# Reading a Nanobody Interface on a Trm112 Family Protein

The target is a Trm112 family protein from Planctomycetota, and the binder is a nanobody.

Target sequence: MPINLQPYAQLLVCPACRSRLIVDGPSFVCSSDSCRLRYAVKDDIPVMLSDEAQPVAPDAWVAIVQQATANHS

Starting nanobody sequence: EVQLVESGGGLVQAGGSLRLSCAASGSILSINLNRWYRQAPGKQRELVASILGEVLIEYVDSVKGRFTISRDNAENTLYLQMNSLKPEDTAVYYCWDFDIYNAKEAYWGQGTQVTVSS

A model of the two together, with the target as the first chain:
Amino acid sequence: MPINLQPYAQLLVCPACRSRLIVDGPSFVCSSDSCRLRYAVKDDIPVMLSDEAQPVAPDAWVAIVQQATANHS
Amino acid sequence: EVQLVESGGGLVQAGGSLRLSCAASGSILSINLNRWYRQAPGKQRELVASILGEVLIEYVDSVKGRFTISRDNAENTLYLQMNSLKPEDTAVYYCWDFDIYNAKEAYWGQGTQVTVSS
Repeated sequence: MPINLQPYAQLLVCPACRSRLIVDGPSFVCSSDSCRLRYAVKDDIPVMLSDEAQPVAPDAWVAIVQQATANHS
Repeated sequence: EVQLVESGGGLVQAGGSLRLSCAASGSILSINLNRWYRQAPGKQRELVASILGEVLIEYVDSVKGRFTISRDNAENTLYLQMNSLKPEDTAVYYCWDFDIYNAKEAYWGQGTQVTVSS
């Protein structure tokens, strides 16, 4: 059963910096440009361990944030 | 370490009700992700209901309006109230606990059998 990750992003925060999370595919990405960490969702389970987070390159991170906040019309 | 023990299963006629309980031997944090899964004979284990933070509650479509997941943090217990039971609900039901921020793997209960006769 696929789950909607958006409500999880509204309740959870980045464990490293406590910033809001952005849904990007099967993952959560920290919205802080000084943090830029990705947390995987494995089998519909959000794994929010800081030591398992993956860094996001700055230009990829900007694209993710722009998609999440952009008004595309 | 958390150990989970389900109870409340049994045989019930279609249209009946059962309330499953899942007692935890360790503390379940109020922010843990809790779920009920079930596995019918010859089928894969499937998600039935999820609860996070007492506010994010999700159900599989086949049980919406009939089942209610809840948690009593003072009693360290997860519940599944099952109403309007159907033969299709026959399965072993498992409770499940995951500490999103500190765990790599979830804890599973041993399961409790629910059998719904027509």

The structures here are computed models, and so is every binding effect read from them: each is a prediction, not a measurement.

## CDR3 at position 100, and its neighbor L33

The first mutant carried I100→L, in the nanobody's CDR3. The replacement was predicted to be harmless, with computed binding essentially level, so the starting design remained the incumbent. In that design, I100 lay against the target's L12, P46 and M48, and its backbone hydrogen-bonded to the backbone of M48. L100 kept the backbone bond and the contacts with L12 and P46, but lost its side-chain contact with M48. Leucine and isoleucine are equally greasy and nearly the same size, which probably explains why so little changed.

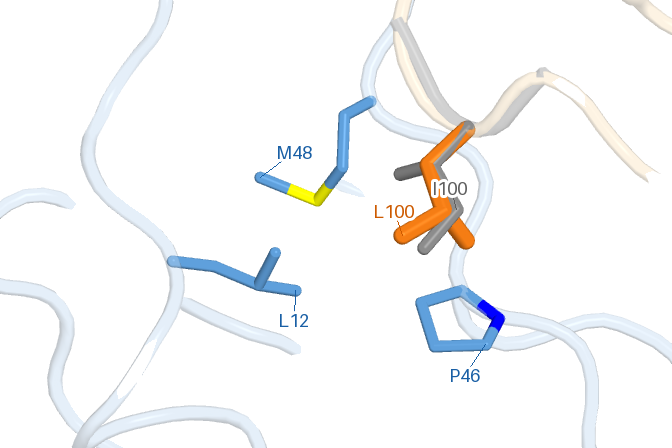
I100→L in close-up, with the old side chain in gray, the new one in orange and target residues L12, P46 and M48 in blue. Each close-up shows one of several predicted models, with close polar atoms joined by dashes; the description keeps to bonds found in a majority of the models.

The next mutant joined L33→S in CDR1 to I100→V in CDR3. It came out behind in the prediction, and the incumbent stayed. L33 had rested on the target's Y8, while I100 had the contacts just described. The model of this mutant was too uncertain to show what S33 or V100 touched. One plausible reason for the loss is that serine, small and polar, gives Y8 less greasy surface than leucine does, but the pair alone could not show which replacement was responsible.

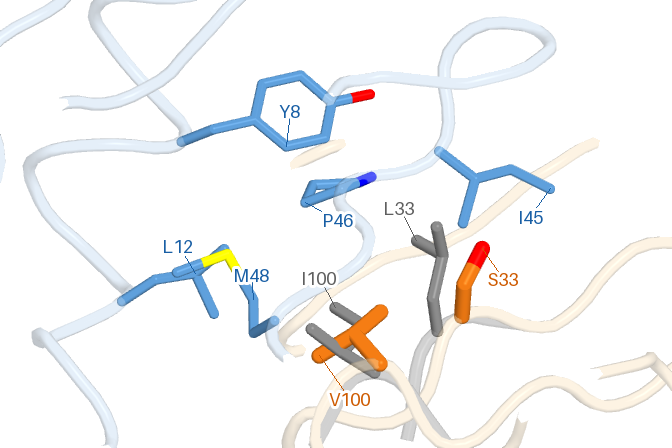
L33→S + I100→V in close-up, with target residues Y8, L12, I45, P46 and M48.

I100→V was then made by itself. Computed binding went up, and this mutant became the new incumbent. V100 kept the backbone-to-backbone hydrogen bond with the target's M48 and still touched its side chain, but gave up the contacts isoleucine had made with L12 and P46. Fewer contacts would not normally suggest a gain, so the contact list does not explain this one; perhaps the slimmer side chain simply fits with less crowding. The result also bears on the previous mutant: with V100 helpful alone, the loss there points to S33, or to the way the two combined.

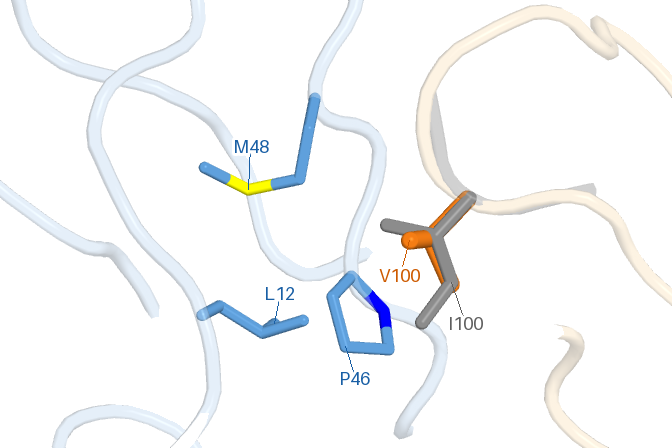
I100→V in close-up, with target residues L12, P46 and M48.

## CDR2 over Y8 and L11

In CDR2, L52→E was made on the V100 design. The replacement was predicted to be harmful, and the incumbent was kept. L52 had sat among the target's Y8, L11 and L12; E52 held on only to L11, and the neighboring binder residue V55 lost its own contact with L11. The likely reason is charge: a carboxylate gains little from greasy neighbors and gives up water to sit beside them.

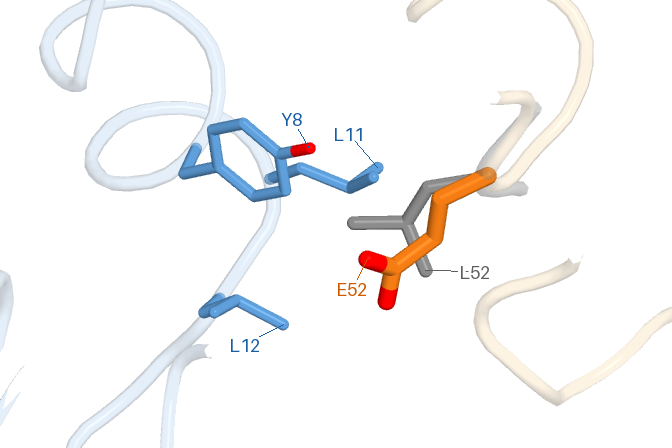
L52→E in close-up, with target residues Y8, L11 and L12.

The following mutant combined L56→W in CDR2 with V100→L in CDR3. Computed binding fell a long way, and the incumbent held its place. Before the change, L56 had covered the target's P7, Y8 and L11, and V100 had been paired with M48. Afterward the model gave no dependable placement for either new side chain. Leucine had matched isoleucine at position 100, so the much bulkier tryptophan may account for most of the drop, but W56 was never tested alone.

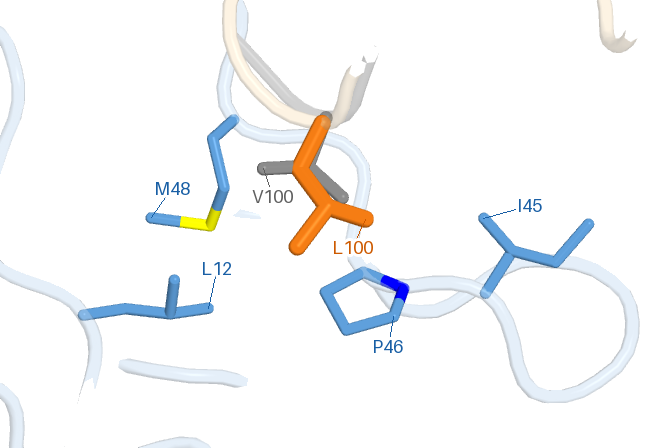
V100→L, from the mutant that also carried L56→W, in close-up with target residues L12, I45, P46 and M48.

Farther along CDR2, I57→M + Y59→L were introduced together. This mutant came out ahead in the prediction and became the new incumbent. Neither I57 nor Y59 had held a lasting contact with the target. M57 now reached P7, Y8 and L11, the same target residues that the binder's L56 had covered and now released. The binder's E58, unchanged itself, came to rest against I3 and Y8. L59 still touched nothing on the target. Methionine's long, flexible, nonpolar side chain plausibly suits this greasy patch, but the two replacements were not separated, so the gain belongs to the pair.

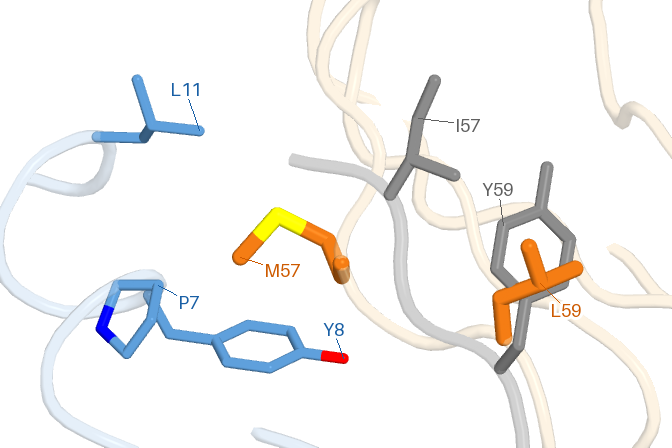
I57→M + Y59→L in close-up, with target residues P7, Y8 and L11.

Between those two positions, E58→W was tried next. It was predicted to be harmful, and the incumbent stayed. In the incumbent, E58 touched the target's I3 and Y8 and also hydrogen-bonded to Y8. W58 kept only I3. Around it, the binder's L33 and R35 lost their contacts with Y8, and M57 lost L11, while V100 picked up P46. Tryptophan is far larger than glutamate and has no carboxylate, so it probably disturbed the arrangement around Y8 as well as losing the bond.

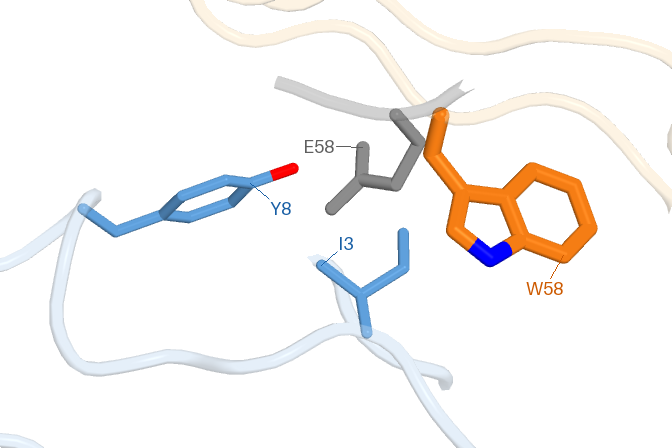
E58→W in close-up, with target residues I3 and Y8.

## Where CDR2 and CDR3 share the target

One mutant changed both loops, with L52→I in CDR2 and Y101→F in CDR3. Computed binding dropped sharply, and the incumbent was unchanged. I52 kept the target's Y8 but lost L11 and L12. F101 stayed against L12, P15 and M48, as Y101 had, but without its hydroxyl it could no longer make the side-chain hydrogen bond to the backbone of V13. The binder's E58 also lost its contacts with Y8, while V100 gained L12. The missing hydrogen bond and the poorer fit of I52 are both reasonable suspects, and this mutant cannot divide the blame.

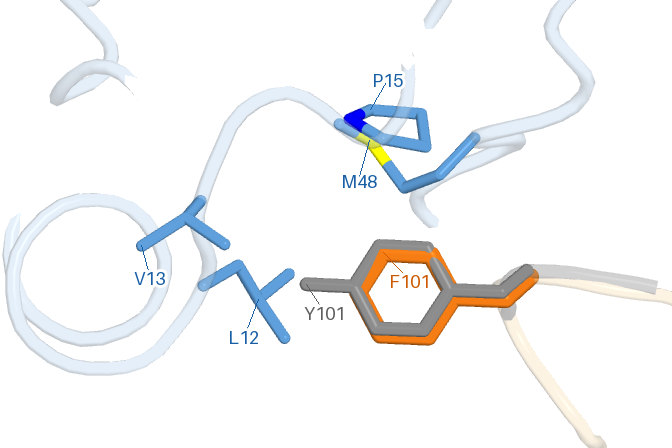
Y101→F, from the mutant that also carried L52→I, in close-up with target residues L12, V13, P15 and M48.

V100→P returned to the CDR3 position already improved by valine. The result was level with the incumbent, which therefore stayed. P100 kept the backbone hydrogen bond with the target's M48 but lost the side-chain contact there. Elsewhere, the binder's L33 gained contact with P46, and F98 with V47. These small gains may have offset the loss, as proline is also compact and nonpolar.

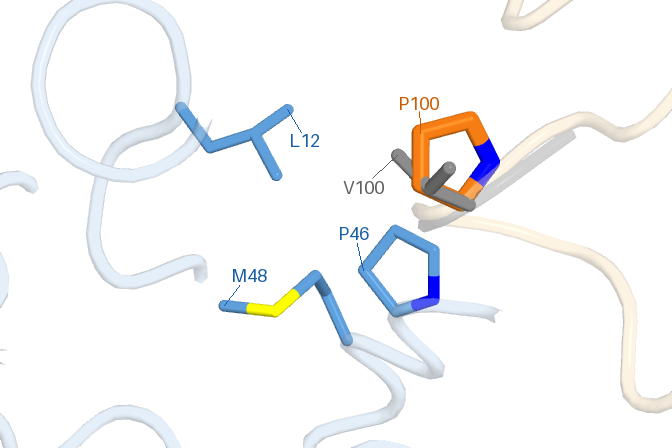
V100→P in close-up, with target residues L12, P46 and M48.

Next came Y101→F + A103→G, both in CDR3. The pair came out behind in the prediction, so the incumbent remained. F101 again kept L12, P15 and M48 on the target and again lost the hydrogen bond to the backbone of V13. Position 103 changed little, with alanine and glycine alike only grazing L49. The binder's K104 gained a salt bridge with the target's D51, which did not rescue the mutant. Losing the tyrosine hydroxyl is the clearest change, though the added looseness of glycine could also have contributed.

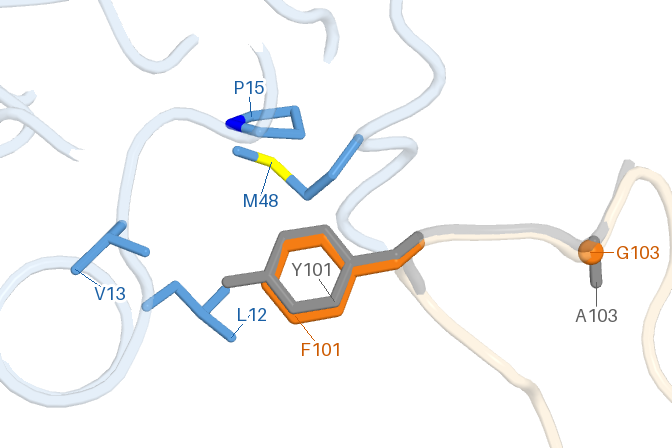
Y101→F + A103→G in close-up, with target residues L12, V13, P15 and M48.

At the start of CDR2, S50→N was tested alone. The replacement was predicted to be harmful, and the incumbent held. S50 had made only slight contact with the target's Y8, whereas N50 formed a hydrogen bond to it. In the same model, however, the binder's R35 lost its hydrogen bond to Y8, and E58 lost both its hydrogen bond and its packing there. The larger polar side chain seems to have won its bond at the expense of better-placed neighbors.

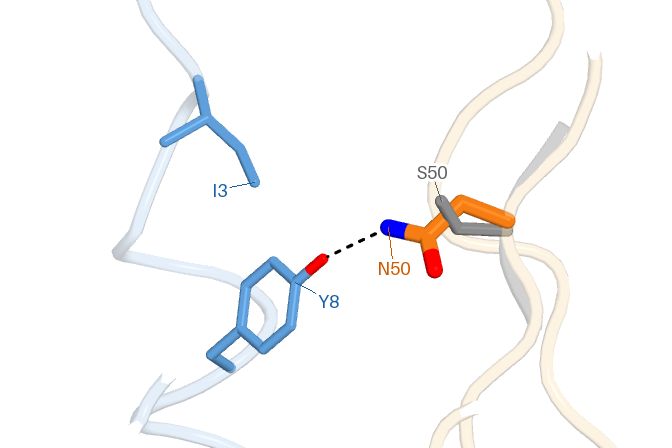
S50→N in close-up, with target residues I3 and Y8.

The next mutant paired L52→K in CDR2 with F98→Y in CDR3. It fell far behind in the prediction, leaving the incumbent in place. L52 had been set among the target's Y8, L11 and L12, and F98 had rested on I45. The model could not place either replacement reliably, so there are no new contacts to compare. A positive charge in the greasy surroundings of L52 is a likely problem, but the hydroxyl added at position 98 was never judged separately.

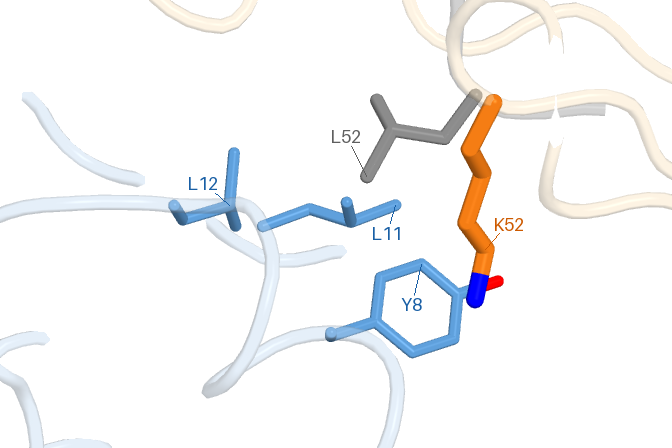
L52→K, from the mutant that also carried F98→Y, laid onto the earlier design's pose, with target residues Y8, L11 and L12.

## The end of CDR3, and CDR2 around it

In CDR3, A103→P was made alone. Computed binding went down by a large margin, and the incumbent stayed. The contacts at the site itself suggest the opposite: A103 had merely brushed the target's L49, while P103 settled against both V47 and L49, and the binder's V100 added L12 and P46. Against that, R35 lost its hydrogen bond to Y8, and M57 lost L11. Proline stiffens a backbone, so it may have forced the loop into a less favorable shape, but the contacts do not fully account for so large a loss.

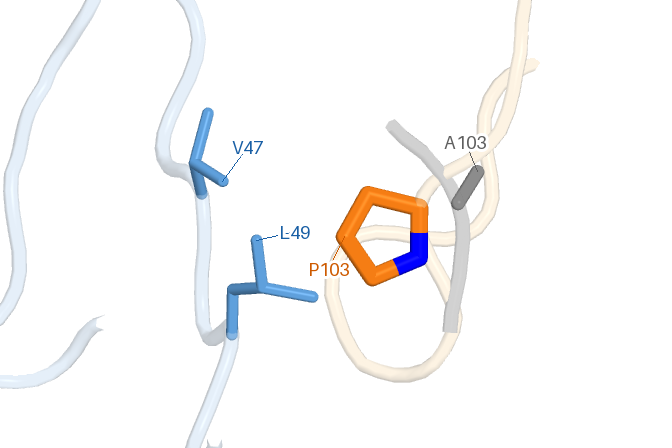
A103→P in close-up, with target residues V47 and L49.

L52→F in CDR2 was then combined with K104→M in CDR3. This mutant was predicted to be very harmful, and the incumbent was retained. F52 touched the same target residues as L52 had: Y8, L11 and L12. M104, by contrast, lost the contact K104 had made with L49. The binder's R35 lost its hydrogen bonds to Y8 and to the backbone of D44, turning toward I45 instead, and V55 exchanged L11 for P7. The bulkier phenylalanine may have pushed its neighbors aside, but the loss of the lysine is just as open a possibility.

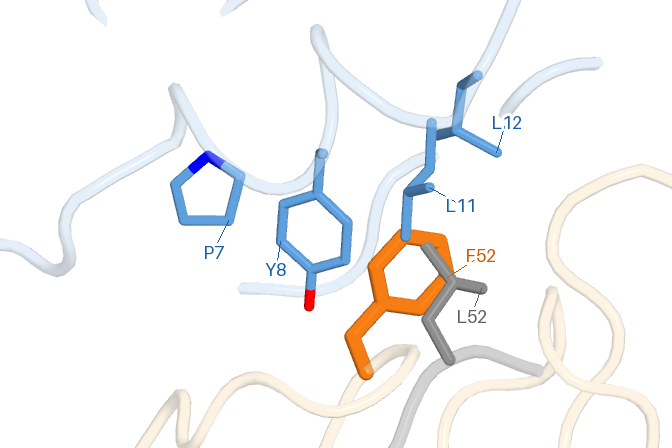
L52→F, from the mutant that also carried K104→M, in close-up with target residues P7, Y8, L11 and L12.

M57→D in CDR2 was joined to A103→Y in CDR3. Computed binding fell steeply, and the incumbent did not change. M57 had covered the target's P7, Y8 and L11; D57 touched none of them. L56 recovered a contact with Y8, but E58 lost its hold on both I3 and Y8. Y103 did no more than graze L49, much as alanine had. A short, charged side chain is a poor match for a nonpolar patch, which makes D57 the likelier cause, though Y103 cannot be cleared.

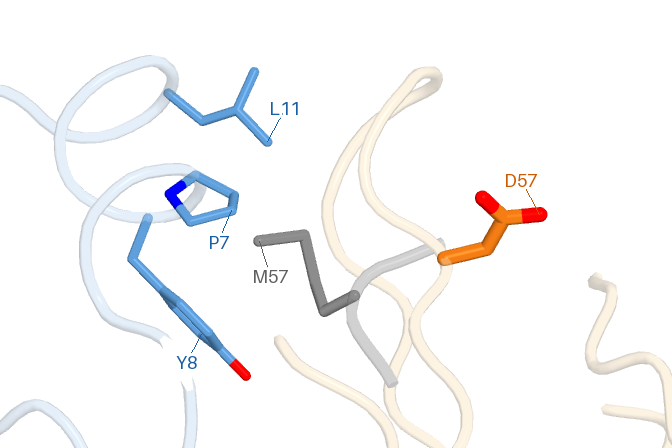
M57→D, from the mutant that also carried A103→Y, in close-up with target residues P7, Y8 and L11.

CDR2 position 50 came up again with S50→F. The mutant finished far behind in the prediction, and the incumbent remained. F50 made only glancing contact with the target's I3 and Y8, little more than the serine had managed with Y8. Meanwhile M57 lost P7 and Y8, and R35 lost its hydrogen bond to Y8; the contacts gained by L56 with Y8 and by V100 with P46 did not compensate. The bulk of phenylalanine probably displaced the side chains that had been doing the work.

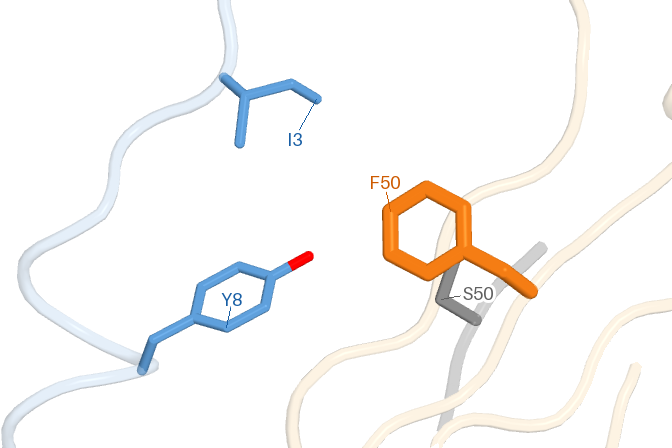
S50→F in close-up, with target residues I3 and Y8.

At position 58 of CDR2, E58→R reversed the charge. Computed binding went down, and the incumbent stayed. R58 still lay against the target's I3 but lost both the packing and the hydrogen bond that E58 had made with Y8. R35 lost its bond to Y8 too, L33 moved from Y8 to I45, and M57 let go of L11. K104 gained a salt bridge with D51, again without rescuing the mutant. As with tryptophan, the longer side chain seems unable to stand in for glutamate beside Y8.

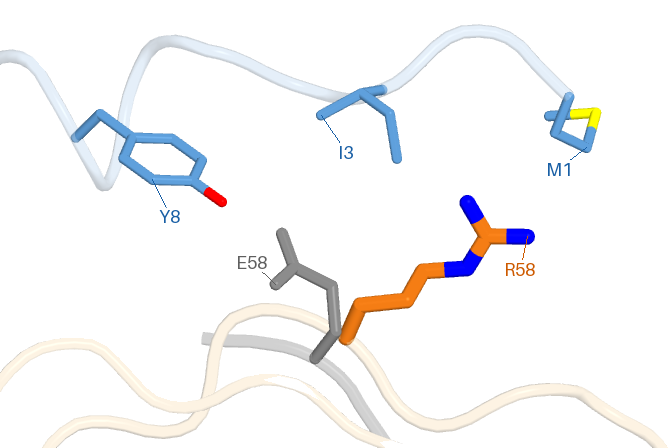
E58→R in close-up, with target residues M1, I3 and Y8.

## The greasy anchors of the three loops

L33→V in CDR1 was combined with F98→P in CDR3. The pair was predicted to be very harmful, and the incumbent was kept. L33 had rested on the target's Y8, and F98 on I45. Neither new side chain could be located with any certainty. Valine is smaller than leucine, and proline lacks phenylalanine's aromatic ring, so both probably offered the target less surface; their shares cannot be separated.

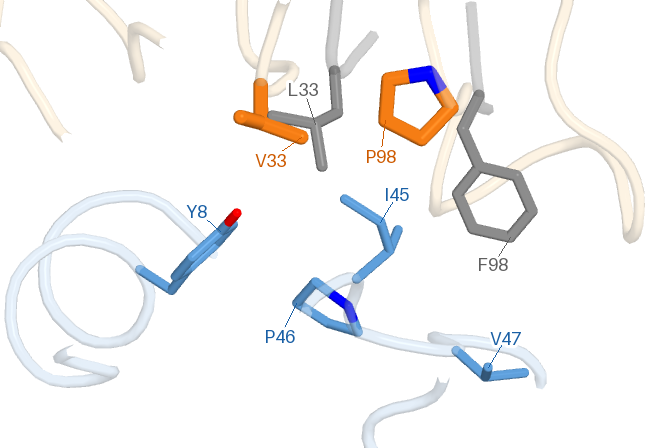
L33→V + F98→P in close-up, with target residues Y8, I45, P46 and V47.

In CDR2, L52→R was made together with E58→V. Computed binding collapsed well below the incumbent, which stayed in place. The pair removed L52 from its position among Y8, L11 and L12, and E58 from its contacts with I3 and Y8. No trustworthy arrangement emerged for R52 or V58. A charge at position 52 and the loss of one at position 58 both run against the chemistry seen there earlier, but the mutant does not show which mattered more.

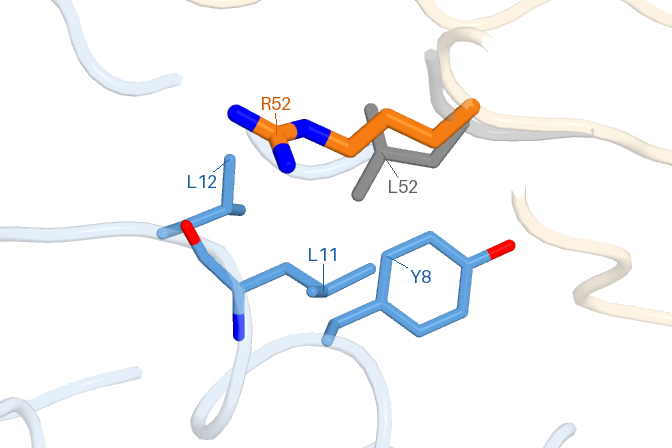
L52→R, from the mutant that also carried E58→V, laid onto the earlier design's pose, with target residues Y8, L11 and L12.

The overall best design was therefore the incumbent carrying I100→V, I57→M and Y59→L, predicted to bind far better than the starting nanobody.

Final nanobody sequence: EVQLVESGGGLVQAGGSLRLSCAASGSILSINLNRWYRQAPGKQRELVASILGEVLMELVDSVKGRFTISRDNAENTLYLQMNSLKPEDTAVYYCWDFDVYNAKEAYWGQGTQVTVSS

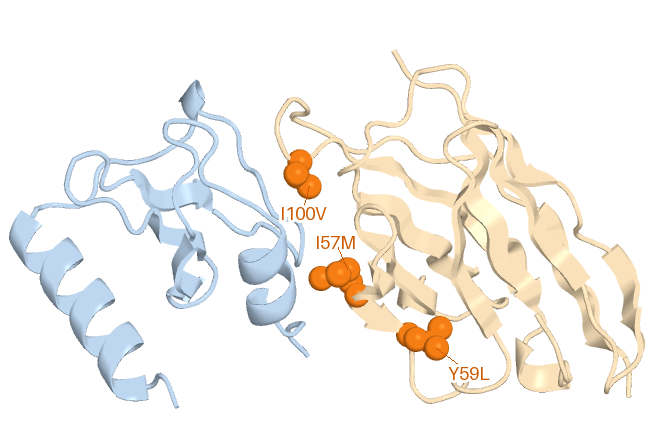
The whole final complex, with the target in pale blue, the binder in pale orange and the side chains that differ from the start shown as orange spheres.

## What this target wants from a binder

The predictions favor a greasy CDR2 surface over the target's P7, Y8, L11 and L12. Leucine at position 52 was never bettered: glutamate lost ground alone, while isoleucine, lysine, phenylalanine and arginine all did badly in company with other replacements. Methionine at 57 looks well suited to P7, Y8 and L11, although its gain came with Y59→L and aspartate's failure came with A103→Y.

Around the target's Y8, the predictions favor a small residue at 50 and glutamate at 58. Asparagine and phenylalanine at 50 were each harmful alone, as were tryptophan and arginine at 58. A new contact with Y8 is worth little if it costs those of R35, E58 or M57. Leucine at 33 also appears to belong here, though serine and valine were tried only in pairs.

In CDR3, position 100 favors a compact nonpolar residue beside M48. Valine beat isoleucine, and proline matched valine. Tyrosine at 101 is best kept for its hydrogen bond to the backbone of V13, with the caution that phenylalanine was never tested alone. Phenylalanine at 98, against I45, and lysine at 104, near L49, also look worth keeping, on evidence that comes only from pairs. Alanine at 103 should not become proline; glycine and tyrosine there remain unresolved.

What to avoid, on these predictions, is charge at position 52, bulk at position 50 and a stiffened backbone at 103. R35, V55 and W96 also touch the target in the final model, but none was varied, so their importance remains an open question.